# Designing a minibinder against a GntR family regulator

A proline in a loop between two strands is the landmark of this site on a GntR family transcriptional regulator from Micromonospora. An arginine-rich helical surface lies to one side, and a helix bearing two adjacent alanines to the other. The binder is a 72-residue miniprotein with two helices joined by an acidic loop.

Target sequence, possibly one domain of the protein: MIDFRAERAVYQQLADLLREEIASGRIGPGELLPSSKRLEQEHGVSRETVRRALAVLRGEGLIVTEPSYGTRVRVAEERKRVSVPRGASVISRPATAAEREQLDIPLGGHVLVVMVGGRVRGPVHAADRTELTTA

Starting binder: DLEFYINLLIKKINEYYYYEDYYQRRRRGEDDDDDNLDDDDLEYILRYDRRDIRELIREVRREMRELRRHHQ

The predicted pose of the binder on its target:
Amino acid sequence: MIDFRAERAVYQQLADLLREEIASGRIGPGELLPSSKRLEQEHGVSRETVRRALAVLRGEGLIVTEPSYGTRVRVAEERKRVSVPRGASVISRPATAAEREQLDIPLGGHVLVVMVGGRVRGPVHAADRTELTTA
Amino acid sequence: DLEFYINLLIKKINEYYYYEDYYQRRRRGEDDDDDNLDDDDLEYILRYDRRDIRELIREVRREMRELRRHHQ
């Protein structure tokens, strides 16, 4: 229930409601979210409110947007374990177009880059399906 | 690999023009809403397509420079 008089911003409350629907399984993995227009009408909120709420959920990795599939609940994938050498640092950056194509990373996805001595060591890894372990 | 980058660039250009044309027609009332793709989805996709095209043009240019160096 959205409370327009609460201190918590309306877009955050909408994100909370959708997050609960995802967590409960009412919108299951791979299922399409309601359209922005439907969310506007159902909750009595502006398009901007919906846009901001969806941006929150995309940032949390709960939903993904793809040209062929629309906006859907992210399907969890089994994580690959990657051992990080001693003395390495790991950086996160947005995936390039080529990396998204080659690694099947959704729009907005990141890669992890393992660095040793200021040089990239090994391949980049899809951030959303990689578990880093210490050597 | 020059061929990989060219093919991906062509794919992204085709995607961009398809969705940009669809988005503009929808805003003018010339097409119905798609259940799978709303205006927010289209804006998000088009933003990435524009970024991807710029990035891939740079990659193609880099690959062409590499080929010229090896030929010399």
């Amino acid at each position: 229930m959205i409370d327009f008089r609460a201190e918590r911003a309306v877009y955050q409350q909408l994100a909370d409601l959708l997050r609960e629907e995802i967590a409960s399984g009412r919108i299951g993995p791979g299922e399409l979210l309601p359209s922005s227009k439907r969310l506007e009408q159902e909750h009595g909120v502006s398009r901007e409110t919906v846009r901001r709420a969806l941006a929150v959920l995309r940032g949390e990795g709960l939903i993904v947007t793809e040209p062929s599939y629309g906006t859907r609940v992210r399907v969890a994938e089994e994580r690959k374990r990657v051992s990080v050498p001693r003395g390495a640092s790991v950086i996160s950056r947005p995936a390039t177009a080529a990396e998204r194509e080659q690694l099947d990373i959704p729009l907005g996805g990141h890669v992890l880059v393992v660095m040793v001595g200021g040089r990239v060591r090994g391949p980049v890894h899809a951030a959303d399906r990689t578990e880093l372990t210490t050597a | 690999d020059l061929e990989f980058y060219i093919n991906l660039l062509i794919k992204k250009i085709n995607e961009y023009y398809y969705y940009e044309d669809y988005y503009q027609r929808r805003r003018r009332g010339e097409d119905d809403d798609d259940d799978n793709l709303d205006d927010d989805d289209l804006e998000y996709i088009l933003r990435y397509d524009r970024r991807d095209i710029r990035e891939l043009i740079r990659e193609v240019r880099r690959e062409m420079r590499e080929l010229r160096r090896h030929h010399q």

Nothing here was measured: the structures and binding effects are all computed predictions.

Initially, the binder's first helix meets target Pro67, Ala98, Glu101 and Gln102, while its second runs across target Thr65, Leu107 and Ala97. Every swap is made in the binder, and each variant is compared with the working design, the best so far.

Variant 1. What does D38N+I45L do? Prediction: it binds more weakly and is set aside. Binder Asp38, in the loop, hydrogen-bonds to the side chain and backbone of target Ser36, whereas neutral Asn38 finds no lasting partner. On the second helix, Leu45 keeps isoleucine's contacts with target Thr65 and Pro67 and adds Leu107. The lost hydrogen bonds seem the likelier cost.

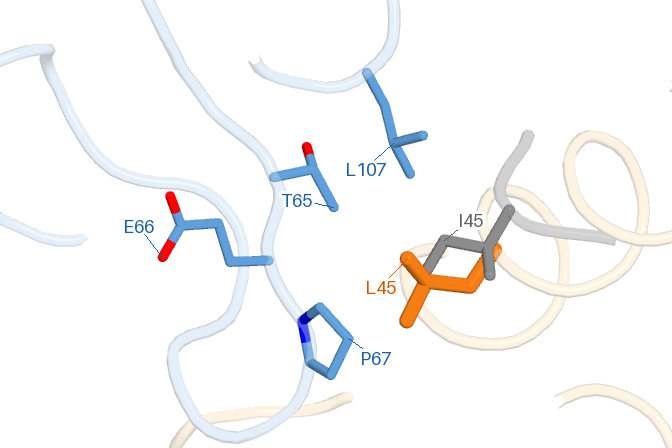
I45L beside target Thr65, Pro67 and Leu107, with the old side chain gray, the new one orange and target residues blue. Each close-up shows one of several predicted models, with close polar atoms joined by dashes; the discussion ignores those that don't recur across predictions.

Variant 2. How does D39E+E55K fare? Prediction: it greatly destabilizes the complex, leaving no reliable binding arrangement. Binder Asp39 only grazes target Arg47, but Glu55 rests against target Thr96 and Ala97 and hydrogen-bonds to the latter's backbone. Lysine cannot accept a hydrogen bond, which may explain the loss.

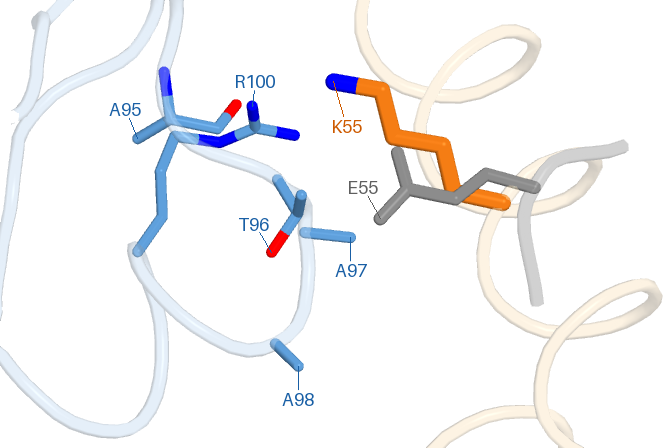
E55K near target Thr96 and Ala97, overlaid on the earlier pose.

Variant 3. What follows from K11P+L56V? Prediction: binding is far weaker, and the model cannot place the binder with confidence. Binder Lys11 forms a salt bridge with target Glu101, and Leu56 lies against target Ala97. Proline removes the charge and tends to break helices, while valine shortens the nonpolar contact. Either could contribute.

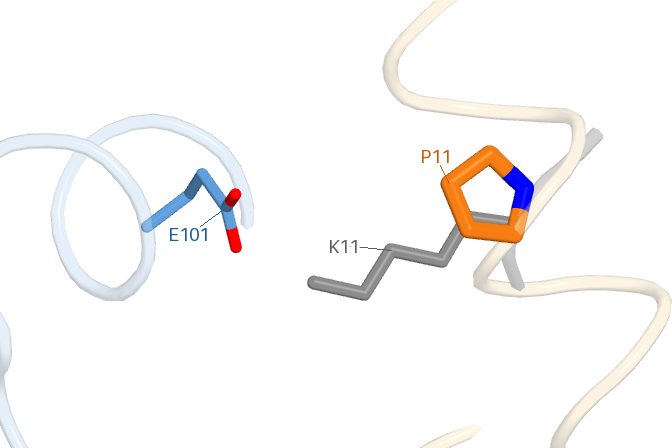
K11P near target Glu101, overlaid on the earlier pose.

Variant 4. What is the effect of F4Y+L56I? Prediction: the complex is destabilized. Binder Phe4 covers target Ala98, Glu101 and Gln102; Tyr4 hydrogen-bonds to Gln102 but keeps only the Ala98 packing. Ile56 still meets target Ala97, although binder Glu55 loses its packing there. The new polar contact apparently does not repay the looser fit.

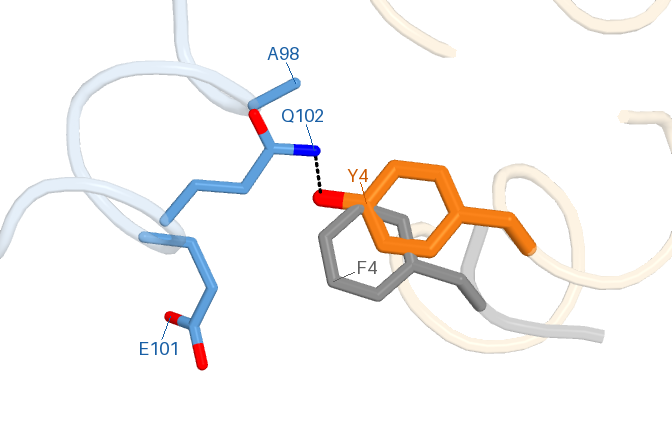
F4Y with target Ala98, Glu101 and Gln102.

Variant 5. What happens with F4N+I45S+E55T? Prediction: it binds far more weakly, with no dependable docking. Small polar side chains replace binder Phe4 at target Ala98, Ile45 at target Thr65 and Pro67, and Glu55 at target Ala97. Trimming three contact points at once probably sacrifices too much buried surface.

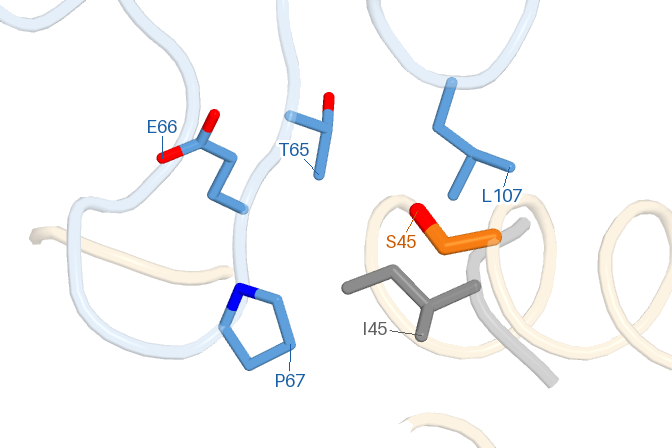
I45S with target Thr65, Pro67 and Leu107.

Variant 6. How does L37N+D49Y compare? Prediction: it binds more tightly and becomes the working design. Binder Leu37 only skims the target's proline loop, whereas Asn37 hydrogen-bonds to the backbone of target Glu66 and Ser68. Its neighbor Asn36 also gains a bond to that Ser68 backbone. Tyr49 brushes target Pro67, where aspartate had no regular contact. Amides suit exposed backbone, but either swap could supply the gain.

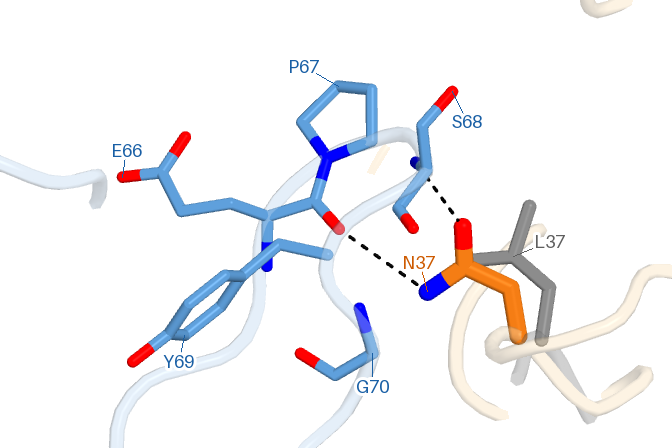
L37N with target Glu66, Pro67 and Ser68.

Variant 7. What does N37I+D39E change? Prediction: binding is about the same, so the working design stays. Ile37 gives up the bonds to target Glu66 and Ser68, and binder Asn36 loses its bond too. Glu39, like aspartate, just grazes target Arg47. These loop bonds therefore look dispensable, and E55K becomes the stronger suspect in variant 2.

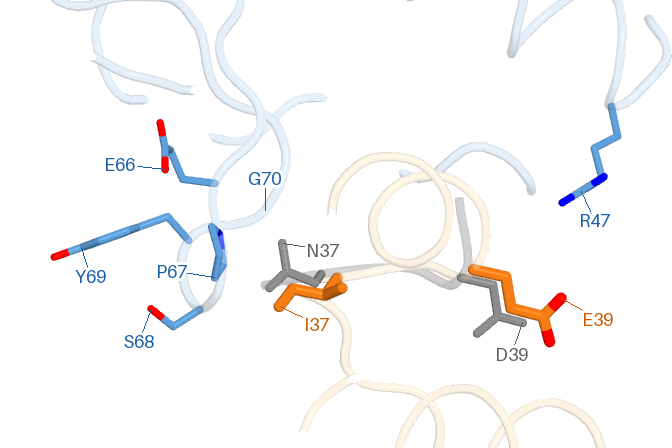
N37I and D39E with target Arg47, Glu66 and Ser68.

Variant 8. What comes of Y5E+N36Y+D52R? Prediction: the complex is strongly destabilized, and its geometry becomes uncertain. Binder Tyr5 hardly reaches target Ala98, while Asn36 nestles against target Leu32 and Tyr69, where a ring may fit poorly. Binder Asp52 forms a salt bridge with target Arg100, so arginine there would turn attraction into repulsion.

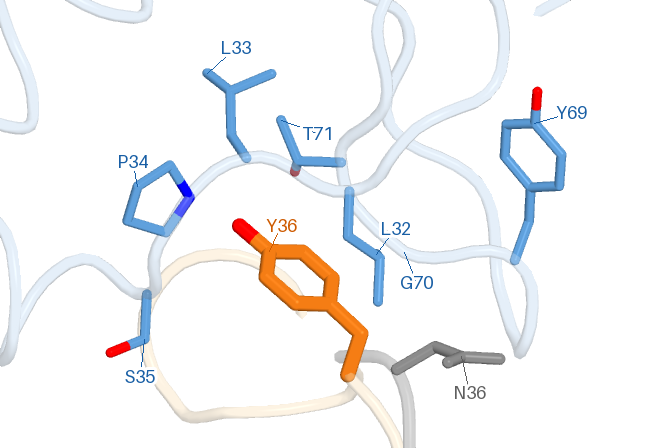
N36Y near target Leu32 and Tyr69, overlaid on the earlier pose.

Variant 9. How does D39N+D41E+E55S behave? Prediction: much weaker binding, without a trustworthy pose. Asn39 removes a charge near target Arg47. Binder Asp41 sits against target Thr65 and hydrogen-bonds to Thr71, where the longer glutamate may be crowded. Ser55 may be too short to keep glutamate's hold on target Ala97.

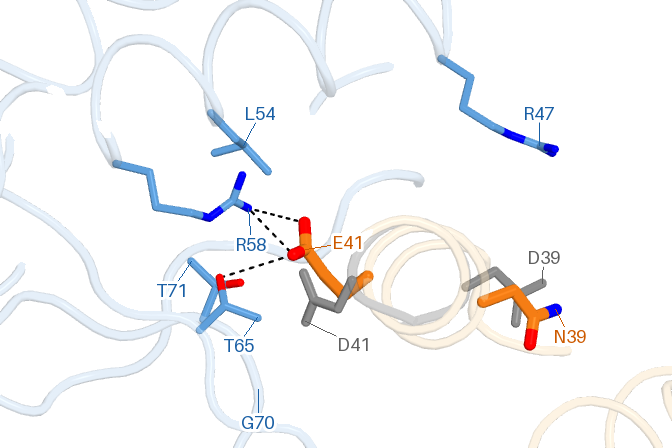
D41E and D39N with target Arg47, Thr65 and Thr71.

Variant 10. What results from D34T+D40E? Prediction: it stabilizes the complex, and both swaps are carried forward. Binder Asp40 hydrogen-bonds to target Ser36 and pairs with target Arg47 and Arg51. The longer Glu40 instead lies along that Arg51 and forms a salt bridge with target Arg58. Loop position 34 has no consistent contact either way, so the new pairing is a plausible, though unisolated, cause.

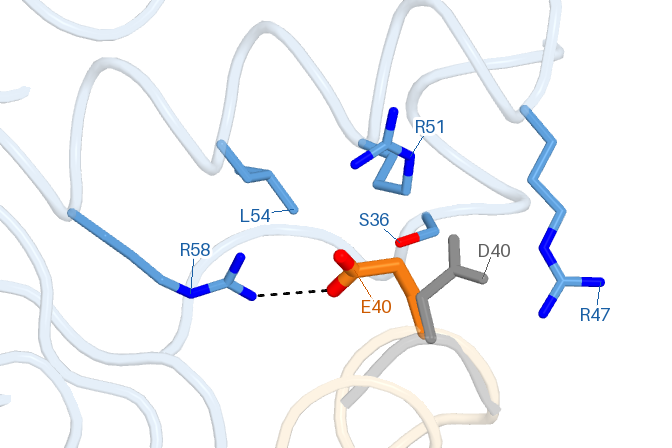
D40E with target Ser36, Arg47, Arg51 and Arg58.

Variant 11. What does E40D+Y48I do? Prediction: it binds far more weakly. Asp40 returns to target Ser36 and Arg47, abandoning Arg58. Binder Tyr48 spans target Arg100 and Leu107, but Ile48 reaches only Leu107, which binder Tyr44 now stops touching. This loss exceeds the gain in variant 10, suggesting that the ring at 48 matters.

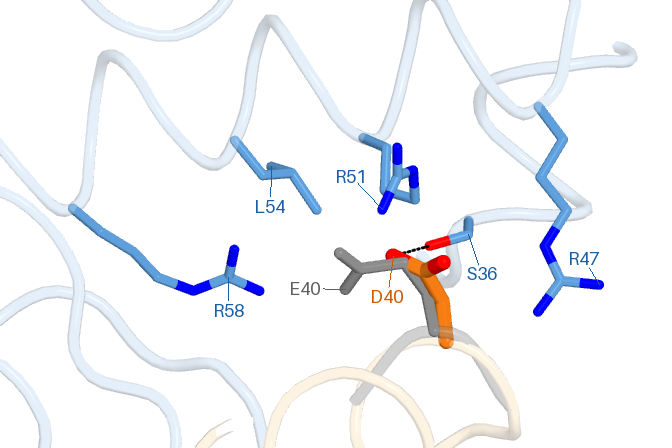
E40D with target Ser36, Arg47 and Arg58.

Variant 12. What is expected of K11Y+E40M? Prediction: the complex is severely destabilized, and no convincing arrangement emerges. Binder Lys11 pairs with target Glu101, and binder Glu40 with target Arg58. Uncharged tyrosine and methionine can preserve neither salt bridge, probably loosening both helices together.

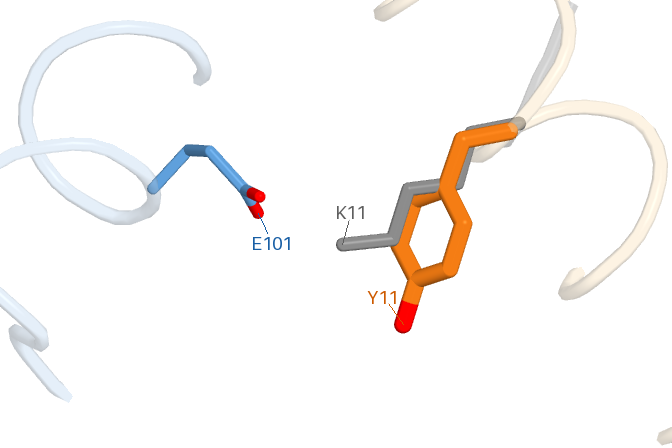
K11Y near target Glu101, overlaid on the earlier pose.

Variant 13. How does K11Q+I45F+Y48W turn out? Prediction: binding is much weaker, with the binder's placement unresolved. Gln11 lacks the charge that complements target Glu101. Binder Ile45 already fits against target Thr65, Glu66 and Pro67, and Tyr48 against target Arg100 and Leu107, so bulkier replacements may overfill those spaces.

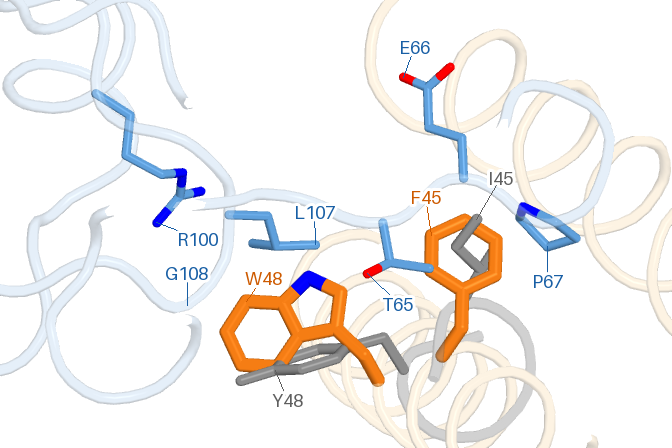
I45F and Y48W with target Thr65, Pro67, Arg100 and Leu107.

Variant 14. What happens with N36Y+D38H+D41S? Prediction: it greatly destabilizes the complex. Tyr36 leaves asparagine's contacts with target Leu32, Ser68 and Tyr69. His38 loses both of aspartate's bonds to target Ser36, echoing variant 1, and binder Asn37 loses its backbone bonds. Ser41 still hydrogen-bonds to target Thr71, so the disturbed loop is the likelier cause.

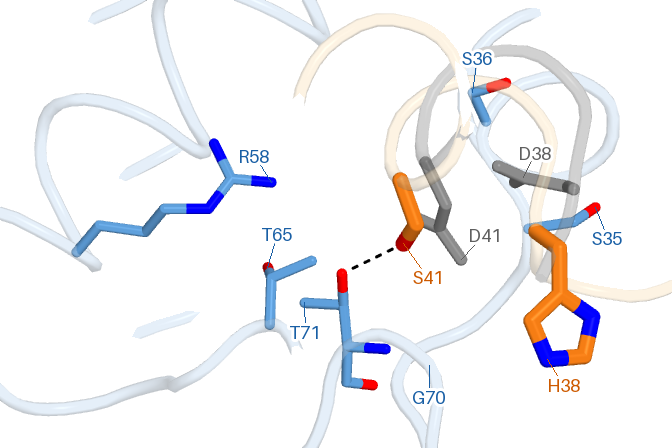
D41S and D38H with target Ser36, Thr65 and Thr71.

Variant 15. What is the effect of Y17R+D41A+R51Q? Prediction: binding is tighter, and this becomes the working design. Ala41 gives up aspartate's bond to target Thr71 and only lightly meets target Thr65. Meanwhile binder Asp38 gains contact with target Ser35, and Glu40 with target Ser36 and Leu54. Binder positions 17 and 51 make no sustained contact before or after. A smaller residue may let the helix settle closer, though no swap is tested alone.

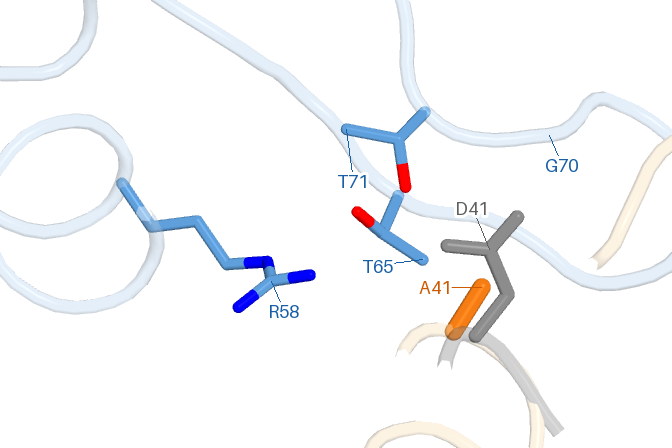
D41A with target Thr65 and Thr71.

Variant 16. What follows from L8E+Y23F+A41E? Prediction: it binds far more weakly and lacks a credible docked position. Binder Leu8 lies against target Ala98 and Glu101, so glutamate there brings like charges together. Tyr23 only skims target Arg47, making its hydroxyl a lesser concern. Glu41 may crowd target Thr65 and Thr71, as suspected in variant 9.

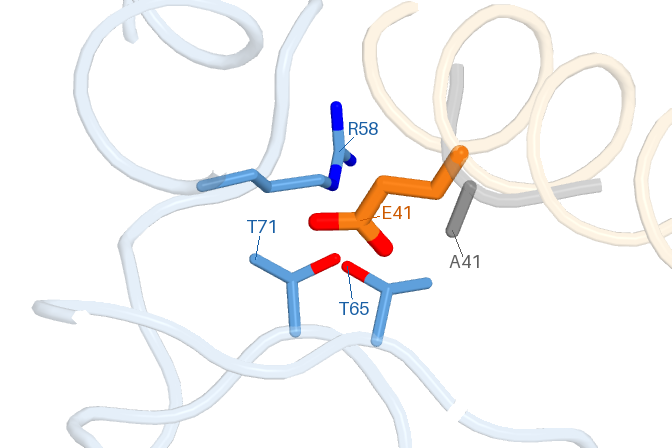
A41E near target Thr65 and Thr71, overlaid on the earlier pose.

Variant 17. How does R27Q+D35G compare? Prediction: stability is essentially unchanged, and neither swap is kept. Gln27, on the first helix, removes a positive charge close to target Arg47, while Gly35 loses aspartate's contact with target Ser68. The effects may cancel, or both may be small.

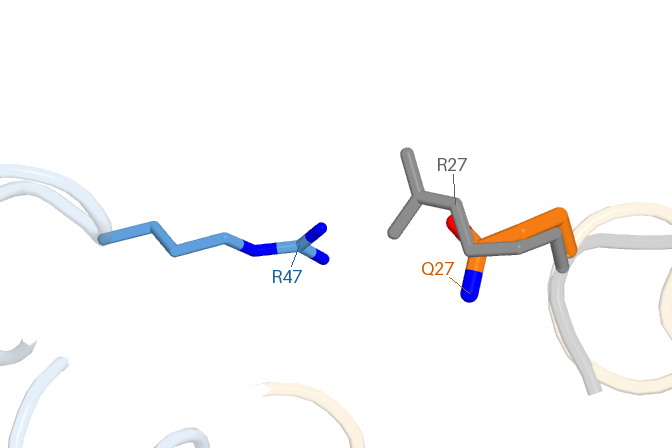
R27Q with target Arg47.

Variant 18. What does Y22I+N36G+M64E change? Prediction: it binds about as tightly, leaving the working design in place. Binder positions 22 and 64 stay clear of the target. Gly36 loses asparagine's bond to the target Ser68 backbone, and binder Asn37 loses both its backbone bonds, while Tyr19 gains a bond to that serine. Again, these loop bonds seem replaceable.

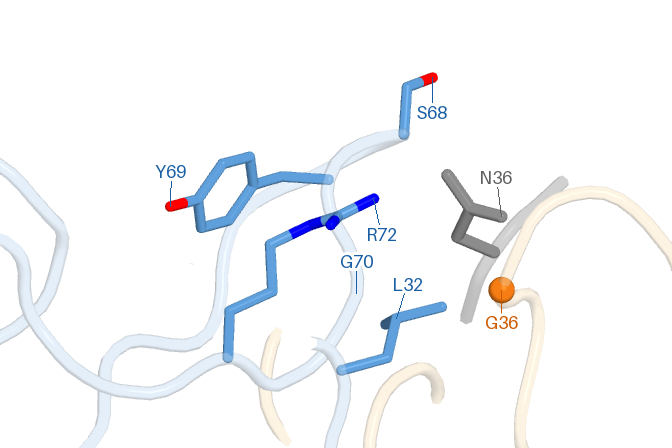
N36G with target Ser68, Tyr69 and Gly70.

Variant 19. How does E15L+N36G fare? Prediction: the complex is sharply destabilized, with no well-defined pose. Gly36 again removes a bond to target Ser68, but was tolerated in variant 18, which points to Leu15 or the combination. Binder Glu15 touched target Pro67 at the start yet has no persistent contact in the working design, so contacts do not explain this result.

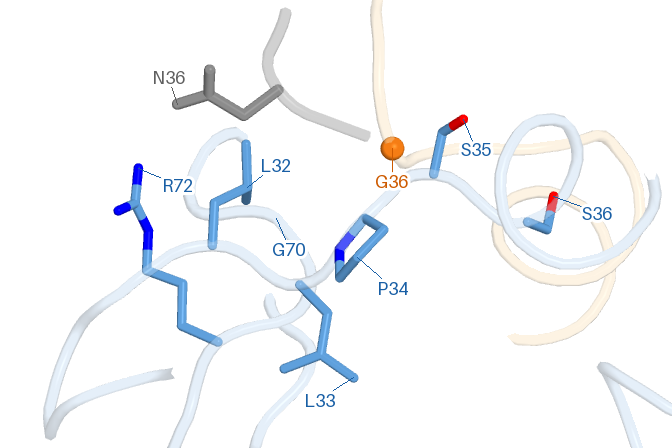
N36G near target Leu32 and Gly70, overlaid on the earlier pose.

The best design is variant 15, carrying Y17R+D34T+L37N+D40E+D41A+D49Y+R51Q. It is predicted to bind far more tightly than the starting design, with a confidently modelled interface.

Final binder: DLEFYINLLIKKINEYRYYEDYYQRRRRGEDDDTDNNDDEALEYILRYYRQDIRELIREVRREMRELRRHHQ

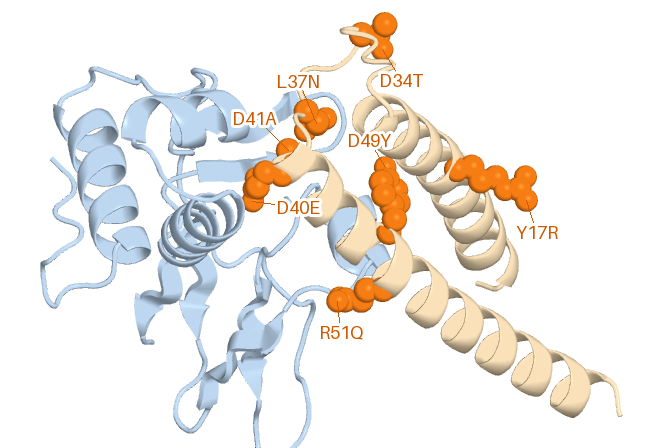
The final complex, with the target pale blue, the binder pale orange and side chains that differ from the start as orange spheres.

What does this target want from a binder? Because the swaps always came in groups, the lessons for single positions are inferences. The predictions favor complementary charges: binder Lys11 for target Glu101, Glu40 for target Arg58, and Asp52 for target Arg100. They also favor binder Asp38 bonding to target Ser36, and Glu55 reaching the backbone of target Ala97.

For packing, they favor binder Phe4 and Leu8 over target Ala98, and Leu56 at target Ala97. Binder Tyr44 and Tyr48 cover target Leu107, while Ile45, Tyr19 and Tyr49 gather around target Pro67. A small residue suits binder position 41, and the backbone bonds from positions 36 and 37 appear optional.

The predictions argue against removing or reversing the paired charges, putting proline in the first helix, or placing glutamate at binder position 8 or 41. Tyrosine at 36, leucine at 15, and marked changes of size at 45 or 48 are also best avoided, since each appears only in variants predicted to bind far more weakly.